Side-chain changes in a minibinder for a Streptomyces monooxygenase

The target is antibiotic biosynthesis monooxygenase from Streptomyces.

Target sequence: MSDQRIAPDEAPDNAPDEAPDNAPDNAPDNAPDNAPDNAPDDVSAVAPVPAHEPPYYAVVFTSTRTEDQSGYGETADRLEELVKGVPGFLGMDQARTPGGMAITVGYFRDAEAIEAWRGDVEHRAAQKRGRAEWYESYTLHIAKVERSHGFVRGEGEA

Starting binder: GGNAILFDDGEDDDNLSDEEREKFYKEAKKYFKEKSKDLSIKDPMKKDYFMIYKTIKLDYAEKMGIKITQKELIKDLMKTFNMSEKDVKKFLQ

Predicted complex (target, then binder):
Amino acid sequence: MSDQRIAPDEAPDNAPDEAPDNAPDNAPDNAPDNAPDNAPDDVSAVAPVPAHEPPYYAVVFTSTRTEDQSGYGETADRLEELVKGVPGFLGMDQARTPGGMAITVGYFRDAEAIEAWRGDVEHRAAQKRGRAEWYESYTLHIAKVERSHGFVRGEGEA
Amino acid sequence: GGNAILFDDGEDDDNLSDEEREKFYKEAKKYFKEKSKDLSIKDPMKKDYFMIYKTIKLDYAEKMGIKITQKELIKDLMKTFNMSEKDVKKFLQ
Repeated sequence: MSDQRIAPDEAPDNAPDEAPDNAPDNAPDNAPDNAPDNAPDDVSAVAPVPAHEPPYYAVVFTSTRTEDQSGYGETADRLEELVKGVPGFLGMDQARTPGGMAITVGYFRDAEAIEAWRGDVEHRAAQKRGRAEWYESYTLHIAKVERSHGFVRGEGEA
Repeated sequence: GGNAILFDDGEDDDNLSDEEREKFYKEAKKYFKEKSKDLSIKDPMKKDYFMIYKTIKLDYAEKMGIKITQKELIKDLMKTFNMSEKDVKKFLQ
């Protein structure tokens, strides 16, 4: 199948884009992922979203990613700031594995809050970019929470 | 962070009318132009907004059956993001 003799194109009529910016940063110097050296070993580092009075909704987004994650971390940080402004957003839990699987659970009071987030312009734009560039696969589950419970070690002690 | 709170059920994108697609495209163009107006080309968010808009424009053109030449795309990106042709071409690499 491979044609080893790619047609030589000595025709110089191509568009004159001479952008020689091969600067090989290959800097995956995005912020490190969530695999920290100090986070899960004490209570002050990370806490789950507290239980809320049911009913409410859990939106579970589970994904695997492509090799090229340019812009993903900045977009994710921006979306996290934006979603906090959605009336009815109750918080989010996030986790990822070293193998590239990521899970985000957003908690929402009601369907109106979910639709407001779905309709956000930057979120919709990021959906399109994610399908084009960032995700190899993903699933979304919208589930109604009918029971919840929380525990915090040491709560109520003097 | 690290993980986007990005949820996409695919439903709206596949079921939009032509009018709804045009409305979103125009809204997104206005939004990203405004959000990027004070960002320098060295700010990583500028390139992020640029690439997001480009994806929206190309998806819109494809779904509406609109042919866009590279020249037309570059001119639109220059105007939308207030960028030189050289810098637009650099972002597109």

All structures and binding outcomes here are computed, and none has been measured.

Our model suggests that E27Q+M51H enhances recognition of the target. Binder Gln27 rests against target Val121 as the glutamate did, while His51 gives up the methionine's contact with target Arg129. As the binder repositions, its Met45 reaches target Arg78, and its Asp48 escapes the like charge of target Glu74. That relief may help, though neither change can be credited alone. This candidate becomes the current lead.

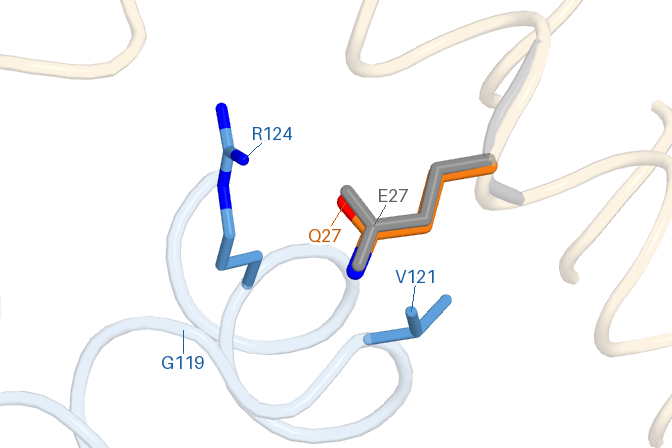
E27Q near target Gly119, Val121 and Arg124, with the old side chain gray (overlaid on the new pose), the new one orange and target residues blue. Here and below, any dashes link polar atoms that lie close in one sampled model; some don't hold up in repeat predictions, and the text doesn't count them.

For the N3R+F24A variant, predicted binding is far weaker than that of the current lead. Binder Asn3 had hydrogen-bonded to target Arg65 and Gln94, and Phe24 had covered target Val121, Arg124 and Lys128. The candidate cannot be placed reliably, so its contacts are unknown. An arginine beside Arg65 could be repelled, and alanine removes a broad nonpolar surface. Both changes are dropped.

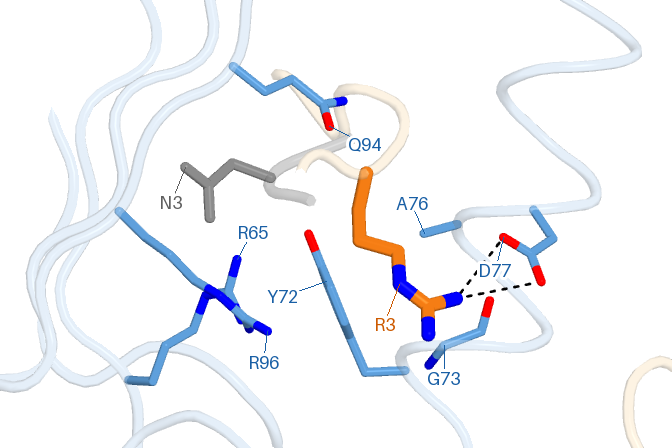
N3R with target Arg65, Tyr72, Gln94 and neighbors.

When G10A+K29L is introduced, the modelled complex is tighter. Binder Gly10 only grazed target Arg131 and Tyr138, and neither Ala10 nor either residue at position 29 holds a lasting contact. Direct contacts therefore explain little. Both new residues suit helices and might steady the binder, which settles with its Tyr25 hydrogen-bonded to target Lys128. Both changes are carried forward.

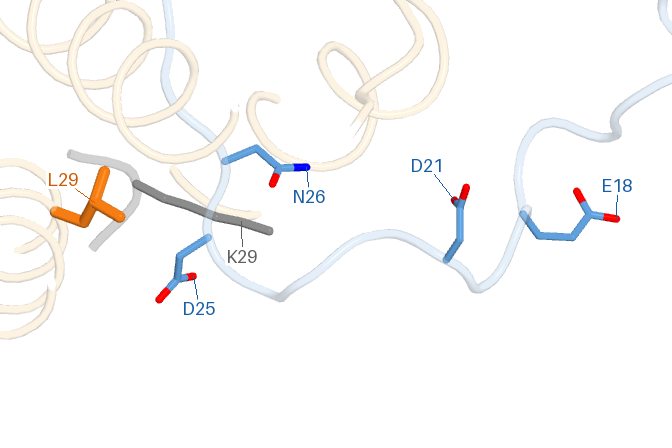
K29L with target Glu18, Asp21, Asp25 and Asn26.

Predicted affinity following D48A+T55V turns out higher. In the binder's third helix, Ala48 gives up the aspartate's hydrogen bond to target Thr75 and salt bridge to Arg129. Val55 keeps the threonine's contacts with target Lys128 and Arg129 and adds Ala132. Valine is about threonine's size but lacks the hydroxyl, which plausibly suits the hydrocarbon stems of those basic residues. Binder Tyr49 also gains a hydrogen bond to target Glu122. The pair joins the current lead.

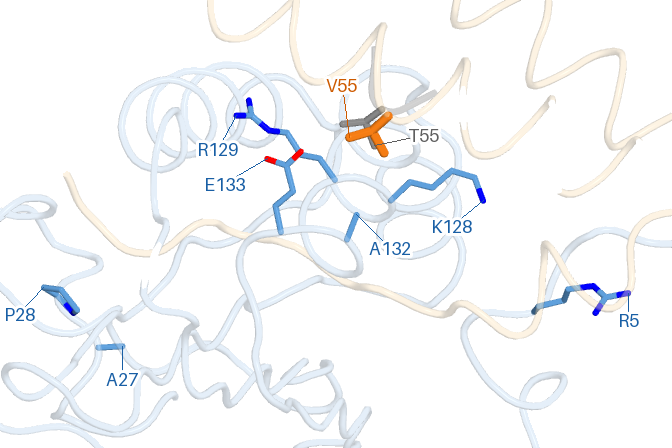
T55V with target Lys128, Arg129, Ala132 and neighbors.

With F24D+Y25D, the modelled complex seems more loosely bound. In the binder's second helix, Phe24 lay across target Val121, Arg124 and Lys128, and Tyr25 touched and hydrogen-bonded to Lys128. The aspartates form salt bridges with Arg124 and Lys128, but binder Asp13 loses its own bridges to them. Swapping charge partners apparently does not repay the lost aromatic surface, and the candidate is set aside.

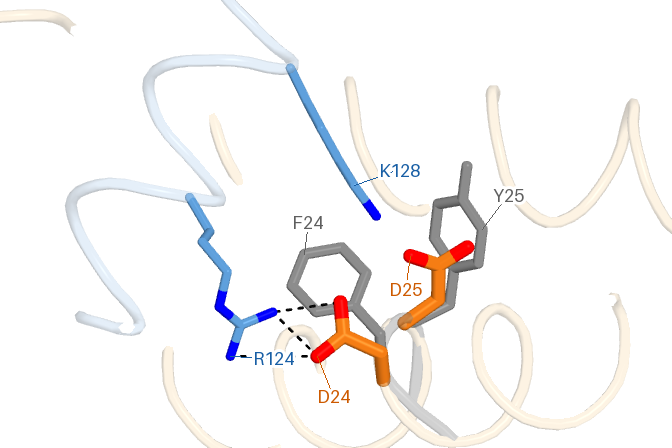
F24D+Y25D by target Arg124 and Lys128, with the old binder overlaid.

Our model suggests that D12Y+D59E has little effect on recognition. Binder Tyr12 trades a salt bridge with target Arg118 for surface contact with Arg118, Gly119 and Arg124. The longer Glu59 preserves the aspartate's bridge to target Lys128 and also leans against it. Gains and losses may cancel, and the current lead stays.

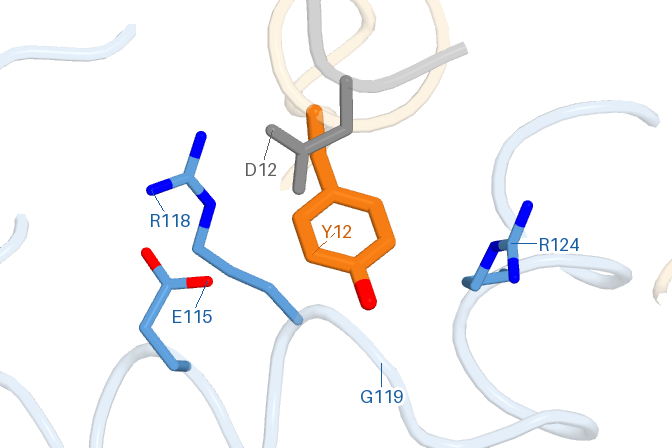
D12Y near target Glu115, Arg118, Gly119 and Arg124, with the old binder overlaid.

The Y49Q+I52V variant is predicted to bind far more weakly than the current lead. On the third helix, binder Tyr49 had pressed against and hydrogen-bonded to target Glu122, while Ile52 contacted target Ala125 and Arg129. No dependable arrangement emerges for the new complex. Shrinking both residues may undermine the fit between the helices, though their shares cannot be separated. Neither is kept.

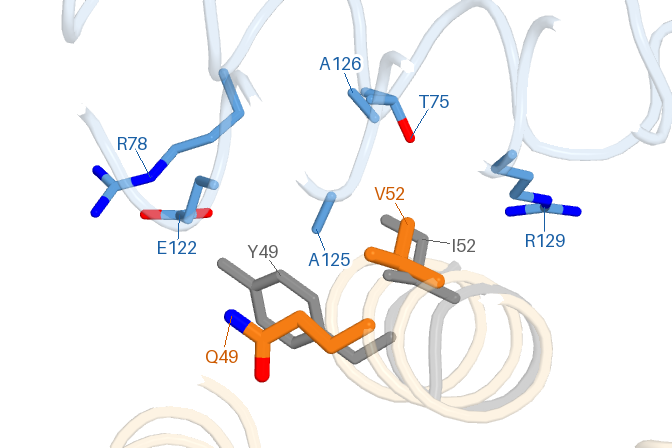
Y49Q+I52V with target Arg78, Glu122, Ala125, Arg129 and neighbors.

When I56V is introduced, the predicted complex is much tighter. Binder Ile56 touched target Ala125 and Lys128, whereas valine, one carbon smaller, touches only Ala125. Binder Asp13 also loses a salt bridge to target Arg124. These lost contacts do not explain the gain, but perhaps the smaller side chain lets the helix seat more comfortably. Val56 enters the current lead.

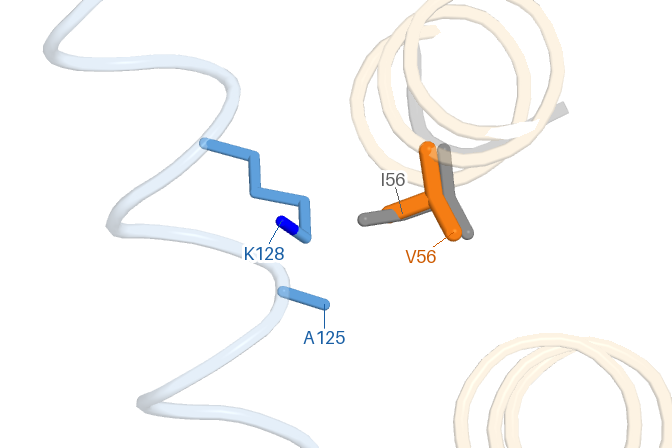
I56V beside target Ala125 and Lys128, with the old binder overlaid.

Computed affinity following A48G+A61I is essentially unchanged. Binder Ala48 brushed target Glu74, Thr75 and Arg129, and glycine brushes only Arg129. Position 61 makes no persistent target contact as alanine or isoleucine. There seems to be little interface at stake here, and the changes are not retained.

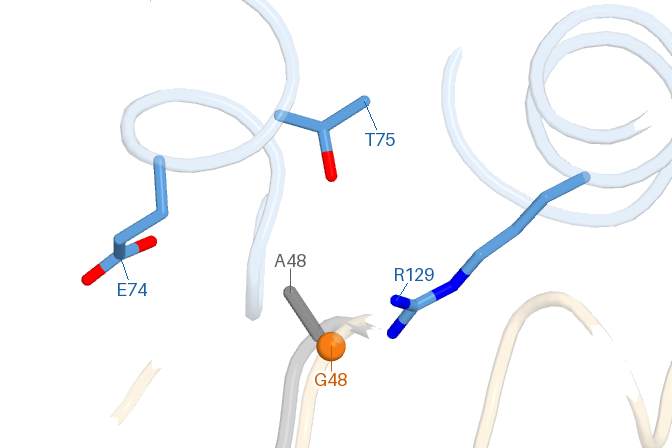
A48G near target Glu74, Thr75 and Arg129.

With L16A+Y60E, the complex seems more loosely bound in the model. Binder Leu16, in a loop, loses a faint contact with target Arg124, and Glu60 loses the tyrosine's contact with target Ala11. Glutamate may also be unwelcome near the target's acidic N-terminal stretch. The candidate is discarded.

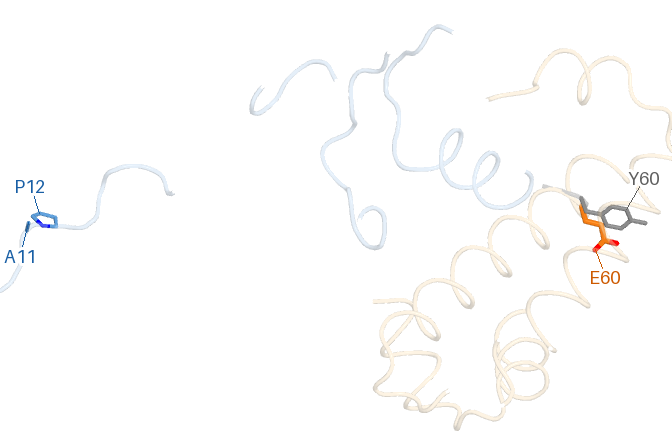
Y60E near target Ala11 and Pro12.

Our model suggests that Y49N greatly hinders recognition. In the current lead, binder Tyr49 hydrogen-bonds to target Arg78 and Glu122 and lays its ring against Glu122. Asparagine holds neither partner, and binder Tyr31 slips off target Val121. This lone change isolates the tyrosine's importance. Together with the earlier glutamine, it suggests that a polar tip cannot replace the ring's reach and surface. Tyr49 stays.

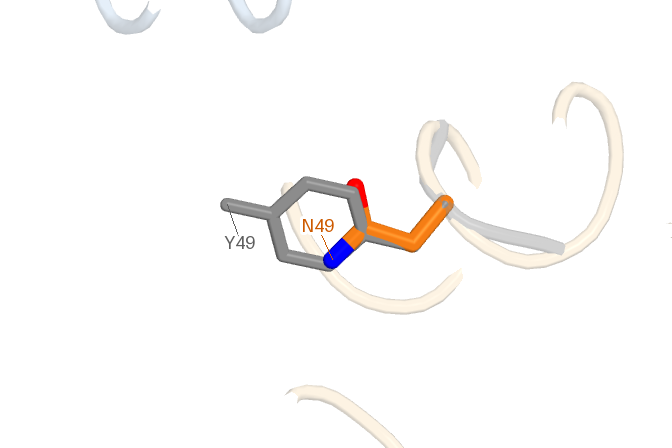
Y49N with the old binder overlaid and no target residue close enough to draw.

For the F24L+T69S variant, computed binding is weaker than that of the current lead. Binder Phe24 spanned target Val121, Arg124, Ala125 and Lys128, while leucine only skims Arg124. In a binder loop, Ser69 loses the threonine's backbone hydrogen bond to target Pro8. Neither is kept. Every replacement of Phe24 has fared worse, hinting that its broad ring matters, although each came with another change.

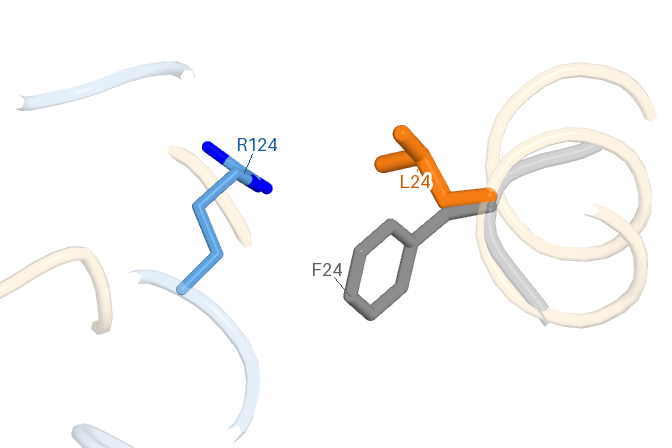
F24L beside target Arg124, with the old binder overlaid.

When A4L+K35Y is introduced, the modelled complex is far weaker. In the binder's N-terminal loop, Ala4 touched target Ala76 and made backbone hydrogen bonds to Tyr72 and Thr104. Leucine reaches target Leu79, Ala126 and Trp134 too, but its backbone exchanges Thr104 for Tyr135. Binder Tyr35 removes the lysine's like-charge pairing with target Arg78, yet hardly touches it. Despite these apparent gains, the extra bulk may displace the loop. The pair is dropped.

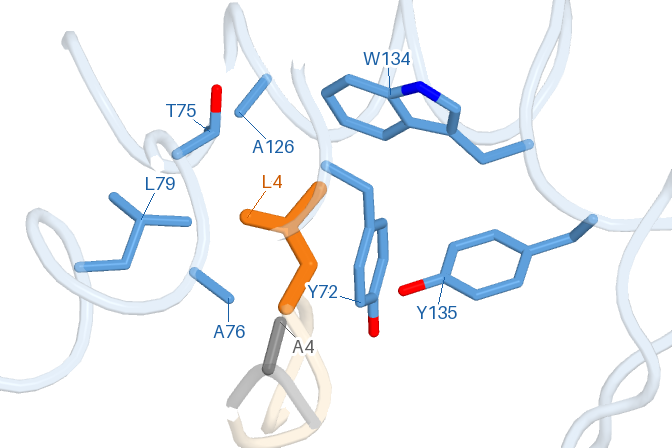
A4L among target Tyr72, Ala76, Leu79, Trp134 and neighbors.

Predicted affinity following L6G+K67R turns out about the same. Binder Gly6 loses the leucine's contacts with target Leu79 and Tyr135 and only skims other residues. Arg67 loses the lysine's backbone hydrogen bonds to target Asp9 and Glu10. The contacts do not explain why this costs so little. The current lead stands.

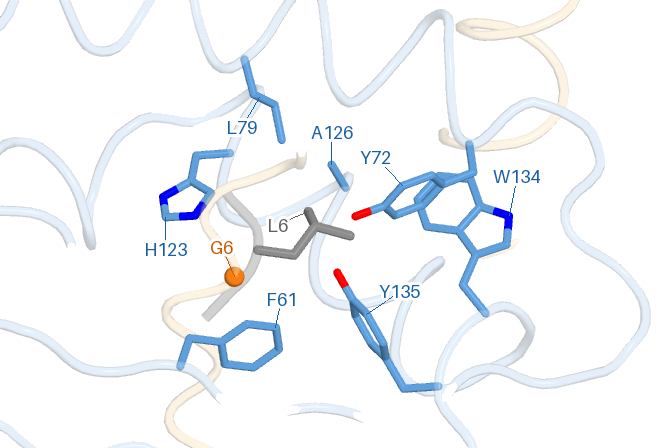
L6G near target Phe61, Leu79, His123, Tyr135 and neighbors.

With L16M+K30I, the modelled complex seems just as tightly bound. Binder Met16 grazes target Arg124 as leucine did, and Ile30 loses the lysine's marginal contact with target Ala19. Both positions appear peripheral, and neither change is adopted.

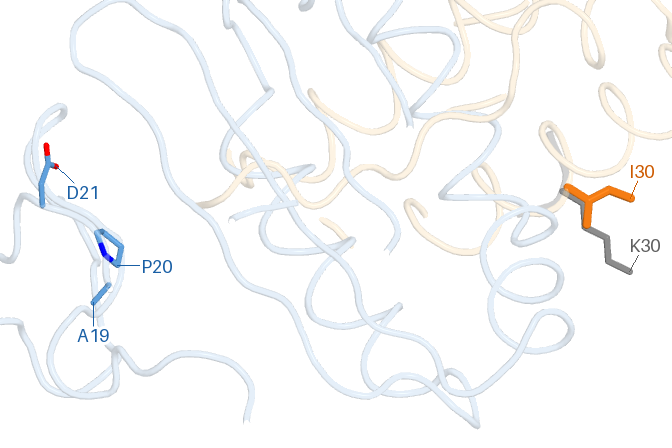
K30I near target Ala19, Pro20 and Asp21.

The best design carries G10A+E27Q+K29L+D48A+M51H+T55V+I56V and is predicted to bind far better than the starting binder.

Final binder: GGNAILFDDAEDDDNLSDEEREKFYKQALKYFKEKSKDLSIKDPMKKAYFHIYKVVKLDYAEKMGIKITQKELIKDLMKTFNMSEKDVKKFLQ

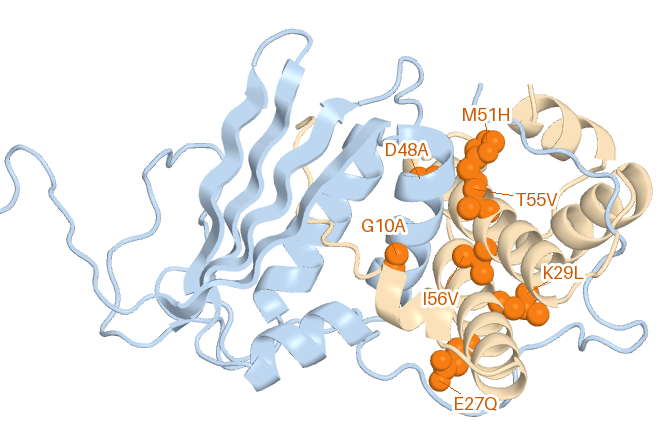
The final complex, target pale blue and binder pale orange, with changed side chains as orange spheres.

The predictions favor two main gripping regions. In the binder's N-terminal loop, Ile5 meets target Leu79, Val83, Phe89, Met92 and Trp117, Phe7 sits among target Val59, Phe61, Trp117 and His123, and Asp8 pairs with target Arg131. These were never varied, so their need for hydrophobic bulk or negative charge is inferred from structure alone. Keeping binder Asn3 and a small residue at position 4 looks safest.

Along the target helix from Val121 to Ala132, the predictions favor aromatic binder residues at 24 and especially 49, where tyrosine links target Arg78 and Glu122. The best design keeps binder Ile52 and has compact valines at 55 and 56, with the clearest evidence for Val56. Acidic binder residues at 13 and 59 complement target Lys128. The predictions discourage trading Phe24, Tyr25, Tyr49 or Tyr60 for smaller or charged residues, and warn against assuming that added bulk or a new salt bridge will tighten the complex.